# Mutating a nanobody against an SCP-2 sterol transfer family protein

The target, an SCP-2 sterol transfer family protein from Actinomycetes: MAVNTDFEELKQAIASGSKDDLLAYISGYDGGGDALLDTVFRSMPGYFRPEKAQGQQADFQYRITTDTGVREYFVRVADGVCEAGPGTVENPRVTMSVKLPEFLRLLTGKINGMQAFLTGKVRLSGDMFYATKFENWFDRP

The starting binder, a 112-residue nanobody: EVQLVESGGGLVQAGGSLRLSCVASGIISGNLNIAWYRQPPGNERDWVATIADRRITYADSVKGRFTVSRDNAKNTLYLQMNSLEPEDTATYYCWDILDQIWGQGTLVTVSS

Predicted starting complex, target first:
């Protein structure tokens, strides 16, 4: 599946290192941060590499704070298939709570996930060892 | 590099209690950030509880029965396990989040 080119501008805003550039990108996105977030999760299965998961299964829950409040998204991997979208899953292996700008920096690899956890930029609940494995199943945008 | 040693495992009857210890040694930079895991016989390793940056969280299956505490003077984490059930039978491990180091484990067997 071809990677969605909508993220090239996001990557440029993050690569500049300017927090203002990233915030401007978010606020200027059509539909704002909420719409951007919907697009990110809709695109997530396209980054999934089934050969890296090797038959493993996981549900990951994201609680992401935007300017309108907390939005819930899931990513589910089972049977070599990735599904992602808005909503909640029962008994997720890991739950991540994070603000939208930090989530985008994590997604693109600008900041390290475990270091972000240890410094309080993200909150992780659940199986953190499994979270390190889960990240390896996806390419970065 | 941190080294972790668990202890306190043993045989206990259902409804009983045990306290496990996780002793850290070696080069320790900053606060200990540790998670407890358990591996039931024939199954994969399951998360039990985490203590990191003053925050303690628990798996739903152990909430209200297990309590984590820390003794910084001894570089030791404790897992107090109450109201034990046969399903709690497992080898219990501690895992250092920063260095991603496992202990050797301590076996807990809960009999009917």
């Amino acid at each position: 599946m071809a990677v969605n080119t909508d993220f090239e501008e996001l990557k440029q805003a993050i690569a500049s290192g300017s927090k203002d550039d990233l915030l401007a990108y978010i606020s200027g996105y059509d539909g704002g941060g909420d719409a951007l977030l919907d697009t990110v999760f809709r695109s997530m299965p396209g980054y999934f590499r089934p050969e890296k998961a090797q038959g493993q299964q996981a549900d990951f829950q994201y609680r992401i704070t935007t300017d309108t409040g907390v939005r819930e998204y899931f990513v589910r991997v089972a049977d070599g298939v990735c599904e992602a979208g808005p909503g909640t899953v029962e008994n997720p292996r890991v739950t991540m709570s994070v603000k939208l700008p930090e989530f985008l920096r994590l997604l693109t690899g600008k900041i390290n996930g475990m270091q972000a956890f240890l410094t309080g930029k993200v909150r992780l609940s659940g199986d953190m060892f499994y979270a390190t494995k889960f990240e390896n199943w996806f390419d970065r945008p | 590099e941190v080294q972790l040693v668990e202890s306190g495992g043993g045989l206990v009857q259902a409804g009983g209690s045990l306290r496990l210890s996780c002793v850290a040694s070696g080069i320790i930079s900053g606060n200990l950030n540790i998670a407890w895991y358990r591996q039931p016989p024939g199954n994969e390793r399951d998360w039990v509880a985490t203590i990191a940056d003053r925050r303690i969280t628990y798996a739903d299956s152990v909430k209200g029965r297990f309590t984590v505490s820390r003794d910084n003077a001894k570089n030791t984490l404790y897992l107090q396990m109450n109201s034990l059930e046969p399903e709690d039978t497992a080898t219990y491990y501690c895992w250092d989040i920063l260095d991603q180091i496992w202990g050797q484990g301590t076996l807990v067997t809960v009999s009917s």

The site on the target combines a hydrophobic helical patch (Met114, Phe117, Leu118), a strand and loop running from Arg123 to Asp127, and a second helical patch (Met128, Phe129, Thr132). The nanobody meets it with its three CDR loops and with framework residues Tyr37, Trp47 and Trp102. Numbering is sequential along each chain and follows no antibody scheme.

Every structure and outcome here is a computer prediction, not a measurement. Each variant is made from the running best, initially the starting binder, and compared with it.

## W95E

The binder's Trp95, in CDR3, lies against target Met128 and Phe129. Can glutamate take its place?

Predicted binding is greatly reduced, and the variant cannot be placed reliably on the target. Probably a small, charged side chain cannot cover these hydrophobic residues as the broad indole ring does.

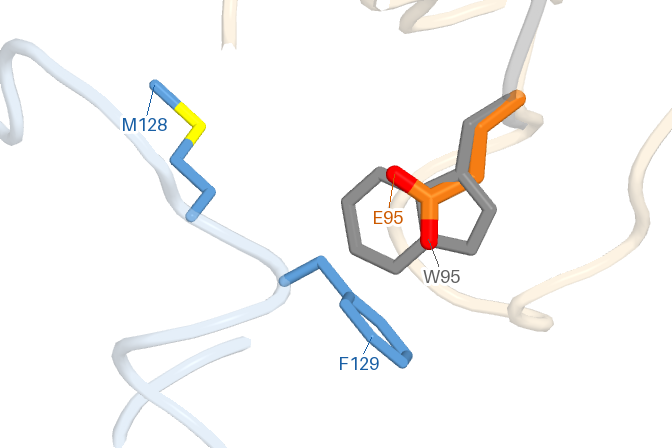
W95E, overlaid on the earlier design's pose beside Met128 and Phe129, with the old side chain gray, the new one orange and target residues blue. Dashes in these pictures mark polar contacts in a single prediction; the description keeps to bonds found in a majority of the models.

## N33F

Asn33, in the binder's CDR1, touches target Leu118. What happens with phenylalanine here?

The mutation is expected to hurt. Phe33 makes no consistent contact with the target, suggesting that the ring fits poorly even though a leucine is a plausible partner.

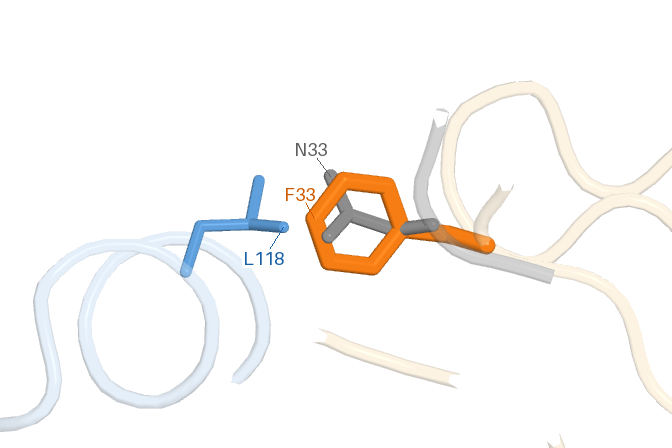
N33F beside target Leu118.

## R55N

The binder's Arg55, in CDR2, rests against target Arg123. How does asparagine compare?

Predicted binding is improved, and R55N becomes the running best. Asn55 has no lasting contact with the target, so the gain likely comes from removing repulsion between positive charges. Giving up a contact can pay.

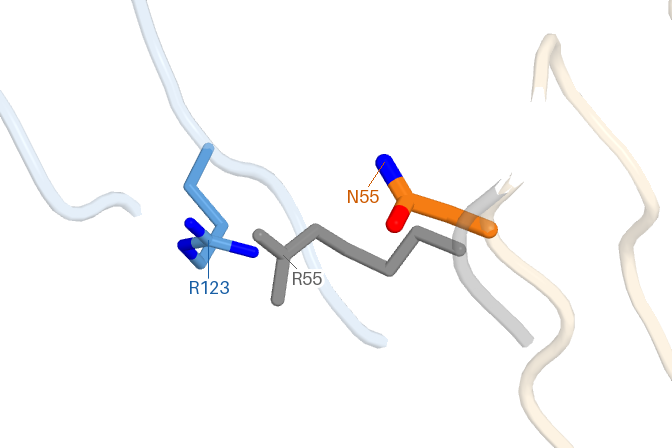
R55N beside target Arg123.

## Q100L

Gln100, in the binder's CDR3, only grazes target Met114 and Thr132. What does leucine do here?

The calculation disfavors it. Leu100 merely brushes Thr132, and binder Ile97 loses the contact with Leu118 that it has in the running best. Added hydrophobicity seems to buy nothing at this edge.

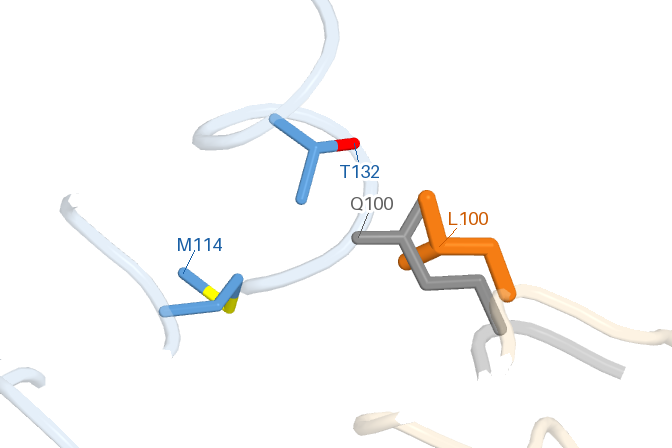
Q100L with target Met114 and Thr132.

## W95F

Binder Trp95 spans target Met128 and Phe129. Will another aromatic, phenylalanine, serve?

Predicted binding drops sharply, and no dependable binding arrangement emerges. Aromatic character alone appears insufficient; the size and shape of tryptophan probably matter.

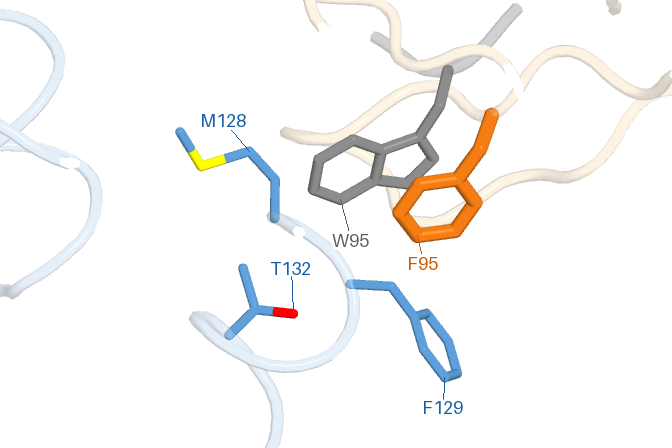
W95F with target Met128, Phe129 and Thr132.

## I97F

In the running best, CDR3 residue Ile97 contacts target Leu118. How does phenylalanine fare?

It is strongly disfavored by the calculation, which leaves the binder's position uncertain. A rigid ring may be too bulky for the space among target Met114, Phe117, Leu118 and Met128.

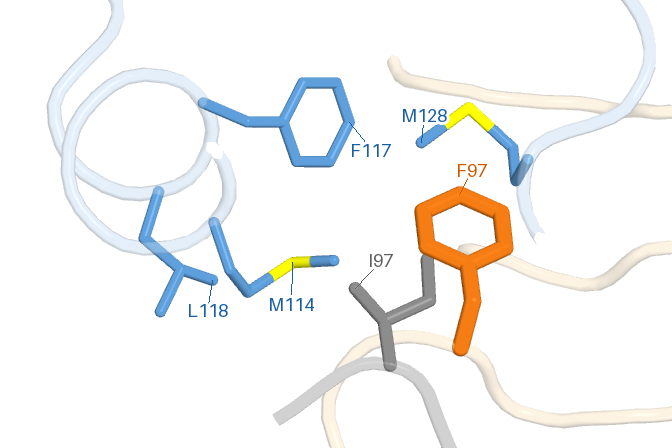
I97F among target Met114, Phe117, Leu118 and Met128.

## I97Y

What if binder Ile97, next to target Leu118, becomes tyrosine?

This is also expected to hurt badly, again without a trustworthy pose. The hydroxyl offers no rescue, consistent with the ring itself being the problem.

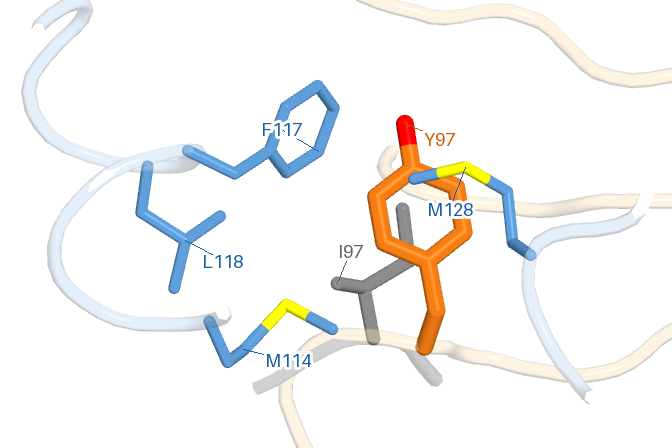
I97Y among target Met114, Phe117, Leu118 and Met128.

## I97V/L98I

The binder's Ile97 and Leu98 both touch target Leu118. What follows from changing them to valine and isoleucine?

Predicted binding is reduced. Val97 shifts to Phe117 and Met128, while Ile98 stays on Leu118. Binder Thr50 gains a hydrogen bond to the Gly126 backbone, but Asn33 loses Leu118. Thinner coverage of that leucine may explain the result, though neither mutation can be blamed alone.

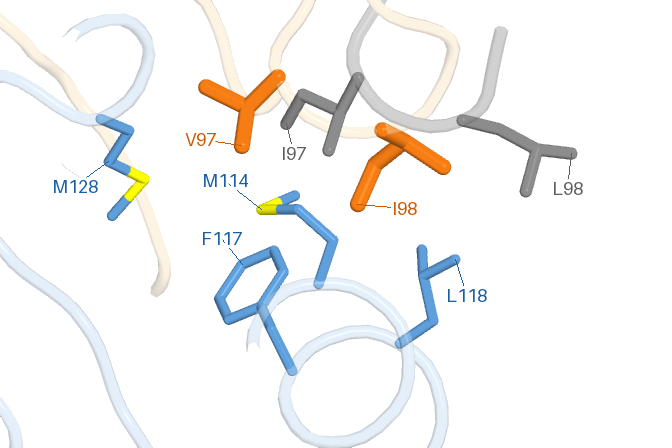
I97V/L98I with target Met114, Phe117, Leu118 and Met128.

## A52Y

Ala52, in the binder's CDR2, sits against target Phe117. What does tyrosine change?

Predicted binding is essentially unchanged, and the running best keeps alanine. Tyr52 still meets Phe117, but binder Asn33 and Ile97 both lose Leu118. Whatever the ring adds may be offset by disturbing its neighbors.

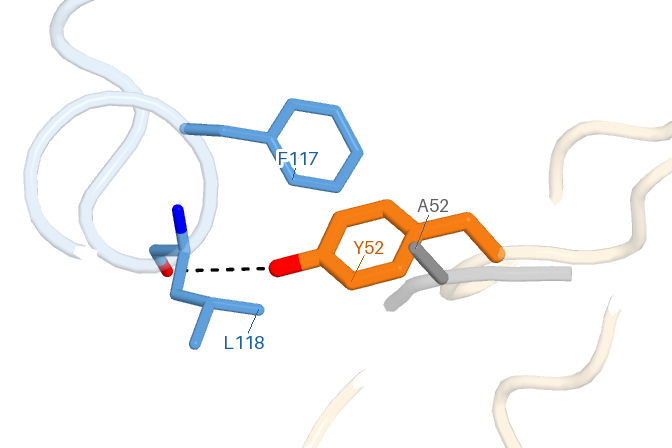
A52Y with target Phe117 and Leu118.

## N33D

Binder Asn33 touches target Leu118. Does it matter if it becomes aspartate, which has nearly the same shape?

The calculation disfavors this heavily. Asp33 still touches Leu118, so contacts alone do not explain the drop. One possibility is the cost of stripping water from a negative charge beside a hydrophobic residue.

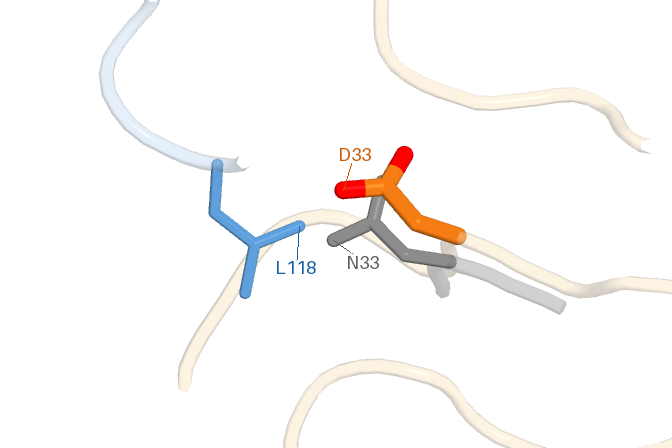
N33D beside target Leu118.

## D53R

The binder's Asp53, in CDR2, makes only glancing contact with target Leu118. What does reversing its charge with arginine do?

It is expected to help, and D53R joins R55N in the running best. Arg53 lies along Leu118 and hydrogen-bonds to its backbone. Arginine likely suits this helix end because its long stem can cover the leucine while its tip donates to a carbonyl.

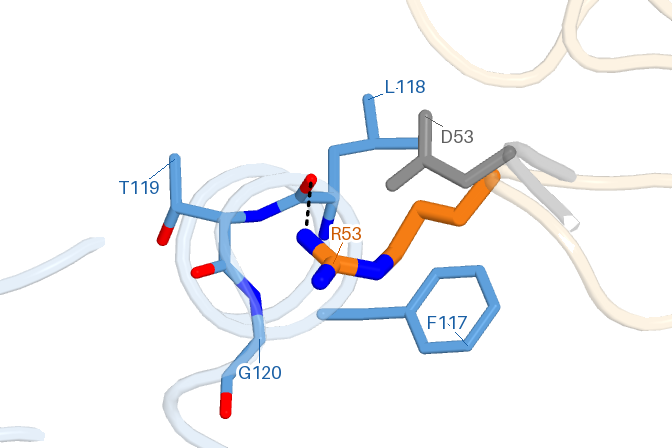
D53R with target Phe117, Leu118, Thr119 and Gly120.

## A52Y

Binder Ala52 still contacts target Phe117. How does tyrosine fare with Arg53 next door?

This time predicted binding is reduced. Tyr52 reaches both Phe117 and Leu118, but binder Asn33, Arg53 and Ile97 all lose their side-by-side contact with Leu118. The ring seems to displace useful neighbors, now including the arginine, so a neutral mutation can turn costly in a new background.

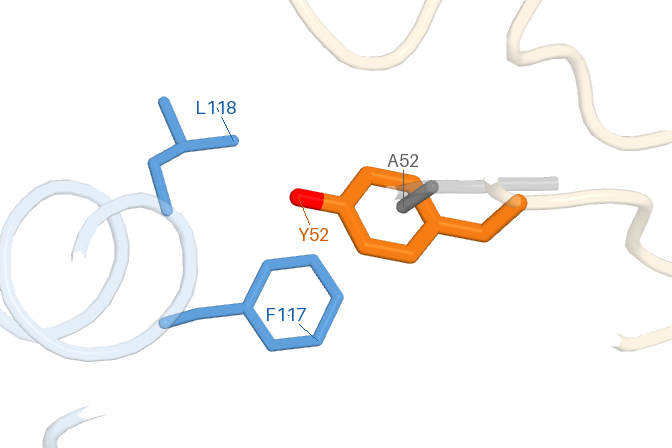
A52Y with target Phe117 and Leu118.

## R53Y/L98D

The binder's Arg53 and Leu98 both contact target Leu118, and Arg53 also bonds to its backbone. What do tyrosine and aspartate do in their places?

Together they are expected to hurt a great deal. Tyr53 keeps the contact but lacks the hydrogen bond, and Asp98 hardly reaches Leu118. The lost bond and the charge beside a hydrophobic patch could each contribute.

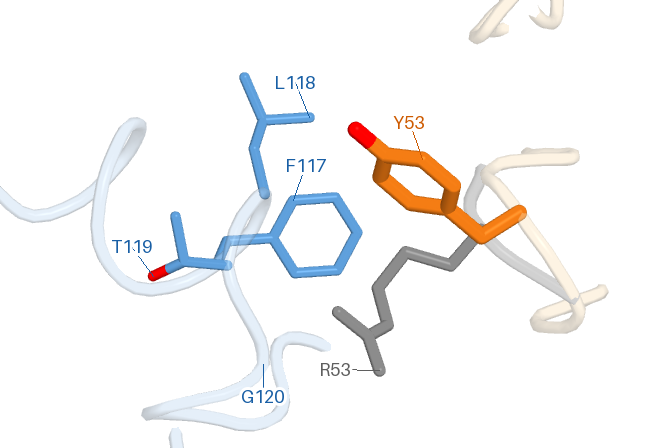
The R53Y mutation with target Phe117, Leu118, Thr119 and Gly120.

## T57Q/I97L

Thr57, in the binder's CDR2, has no regular target partner, while Ile97 now touches target Met114 and Leu118. How do glutamine and leucine compare?

The pair is favored by the calculation, and both enter the running best. Gln57 lies against Ser125 and hydrogen-bonds to the backbone of Leu124 and Gly126, probably thanks to its longer reach. Leu97 contacts Met114, Phe117 and Met128, where its different branching may fit better. Neither is tested alone, so the credit cannot be divided.

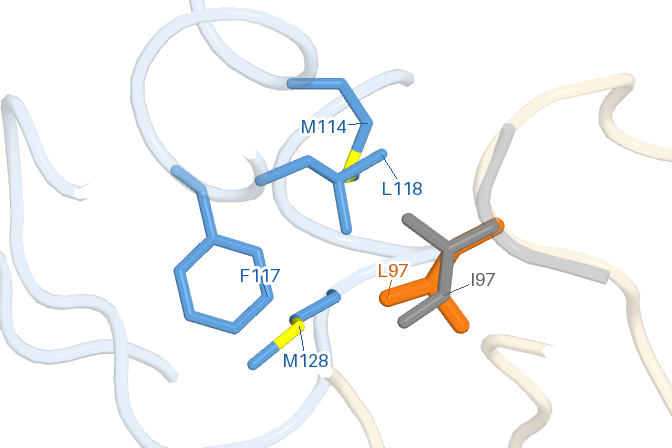
The I97L mutation among target Met114, Phe117, Leu118 and Met128.

## A52G

Binder Ala52 meets target Phe117 with just a methyl group. What happens when glycine removes it?

Predicted binding is reduced. Gly52 makes no stable target contact, and Arg53 no longer lies against Leu118. Alanine apparently fills a small space without crowding it, and may also steady the loop.

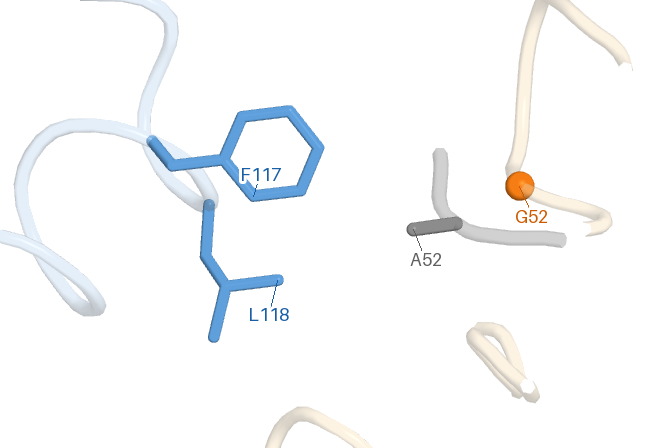
A52G with target Phe117 and Leu118.

## Q57L/W95V

The binder's Gln57 bonds to the backbone of target Leu124 and Gly126, and Trp95 covers Met128 and Phe129. Can leucine and valine stand in?

The variant is strongly disfavored by the calculation, which finds no convincing placement. Leucine's side chain cannot form those hydrogen bonds, and valine is far smaller than tryptophan. Earlier results suggest that losing Trp95 could suffice, so the effect of Q57L remains unknown.

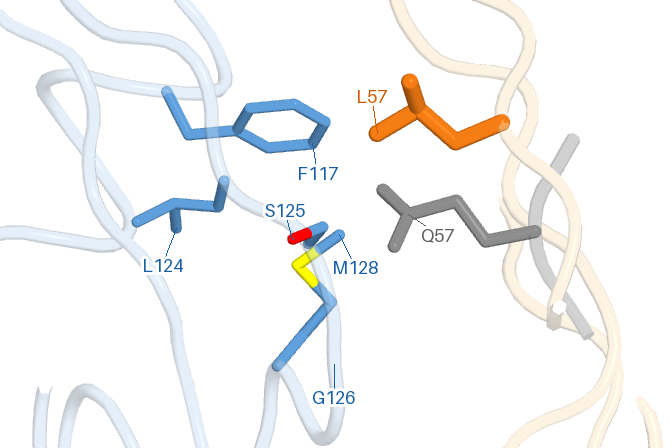
The Q57L mutation with target Phe117, Leu124, Ser125, Gly126 and Met128.

## W95M

What if flexible, hydrophobic methionine replaces binder Trp95 against target Met128 and Phe129?

Predicted binding falls steeply. Met95 keeps Phe129 but not Met128, and binder Leu97 loses Phe117. Binder Gln100 gains contact with Phe129 and a hydrogen bond to Thr132, which evidently do not compensate. Methionine probably lacks the breadth to span the patch.

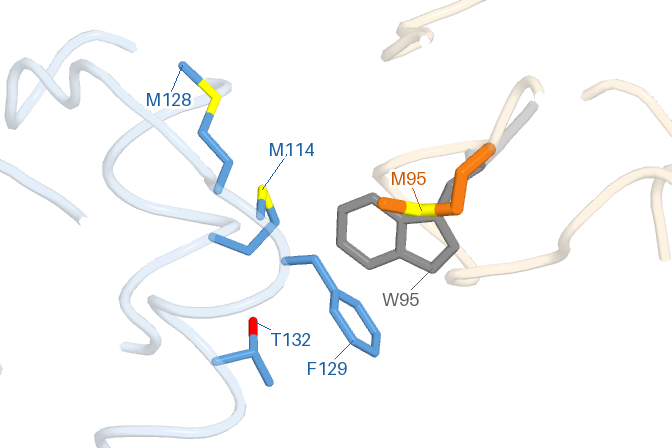
W95M with target Met114, Met128, Phe129 and Thr132.

## The resulting design

The best design overall carries D53R/R55N/T57Q/I97L: EVQLVESGGGLVQAGGSLRLSCVASGIISGNLNIAWYRQPPGNERDWVATIARRNIQYADSVKGRFTVSRDNAKNTLYLQMNSLEPEDTATYYCWDLLDQIWGQGTLVTVSS

Its predicted binding is far better than that of the starting binder, although confidence in the modelled interface is only moderate.

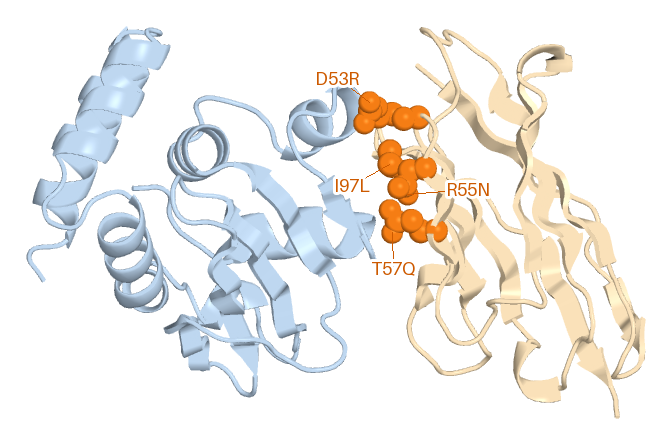
The whole final complex, with the target pale blue, the binder pale orange and side chains that differ from the start as orange spheres.

## What this target wants from a binder

The predictions favor a closely fitted hydrophobic center. Binder position 95 needs tryptophan over target Met128 and Phe129, since every replacement tried is strongly disfavored. Position 97 suits an aliphatic side chain, with leucine in the best design. Around target Phe117 and Leu118, the calculation prefers to keep small Ala52, neutral Asn33 and hydrophobic Leu98, though position 98 is only varied in pairs.

At the rim, the predictions favor long polar side chains that reach the target's backbone: Arg53 at Leu118 and, as part of a pair, Gln57 at Leu124 and Gly126. Binder Tyr37, Trp47, Thr50 and Trp102 also contact the stretch from Gly126 to Phe129, but their importance is untested.

The calculation argues against rings at binder positions 33 and 97, tyrosine or glycine at 52, leucine at 100, negative charge beside the hydrophobic patches, and positive charge at 55 facing target Arg123.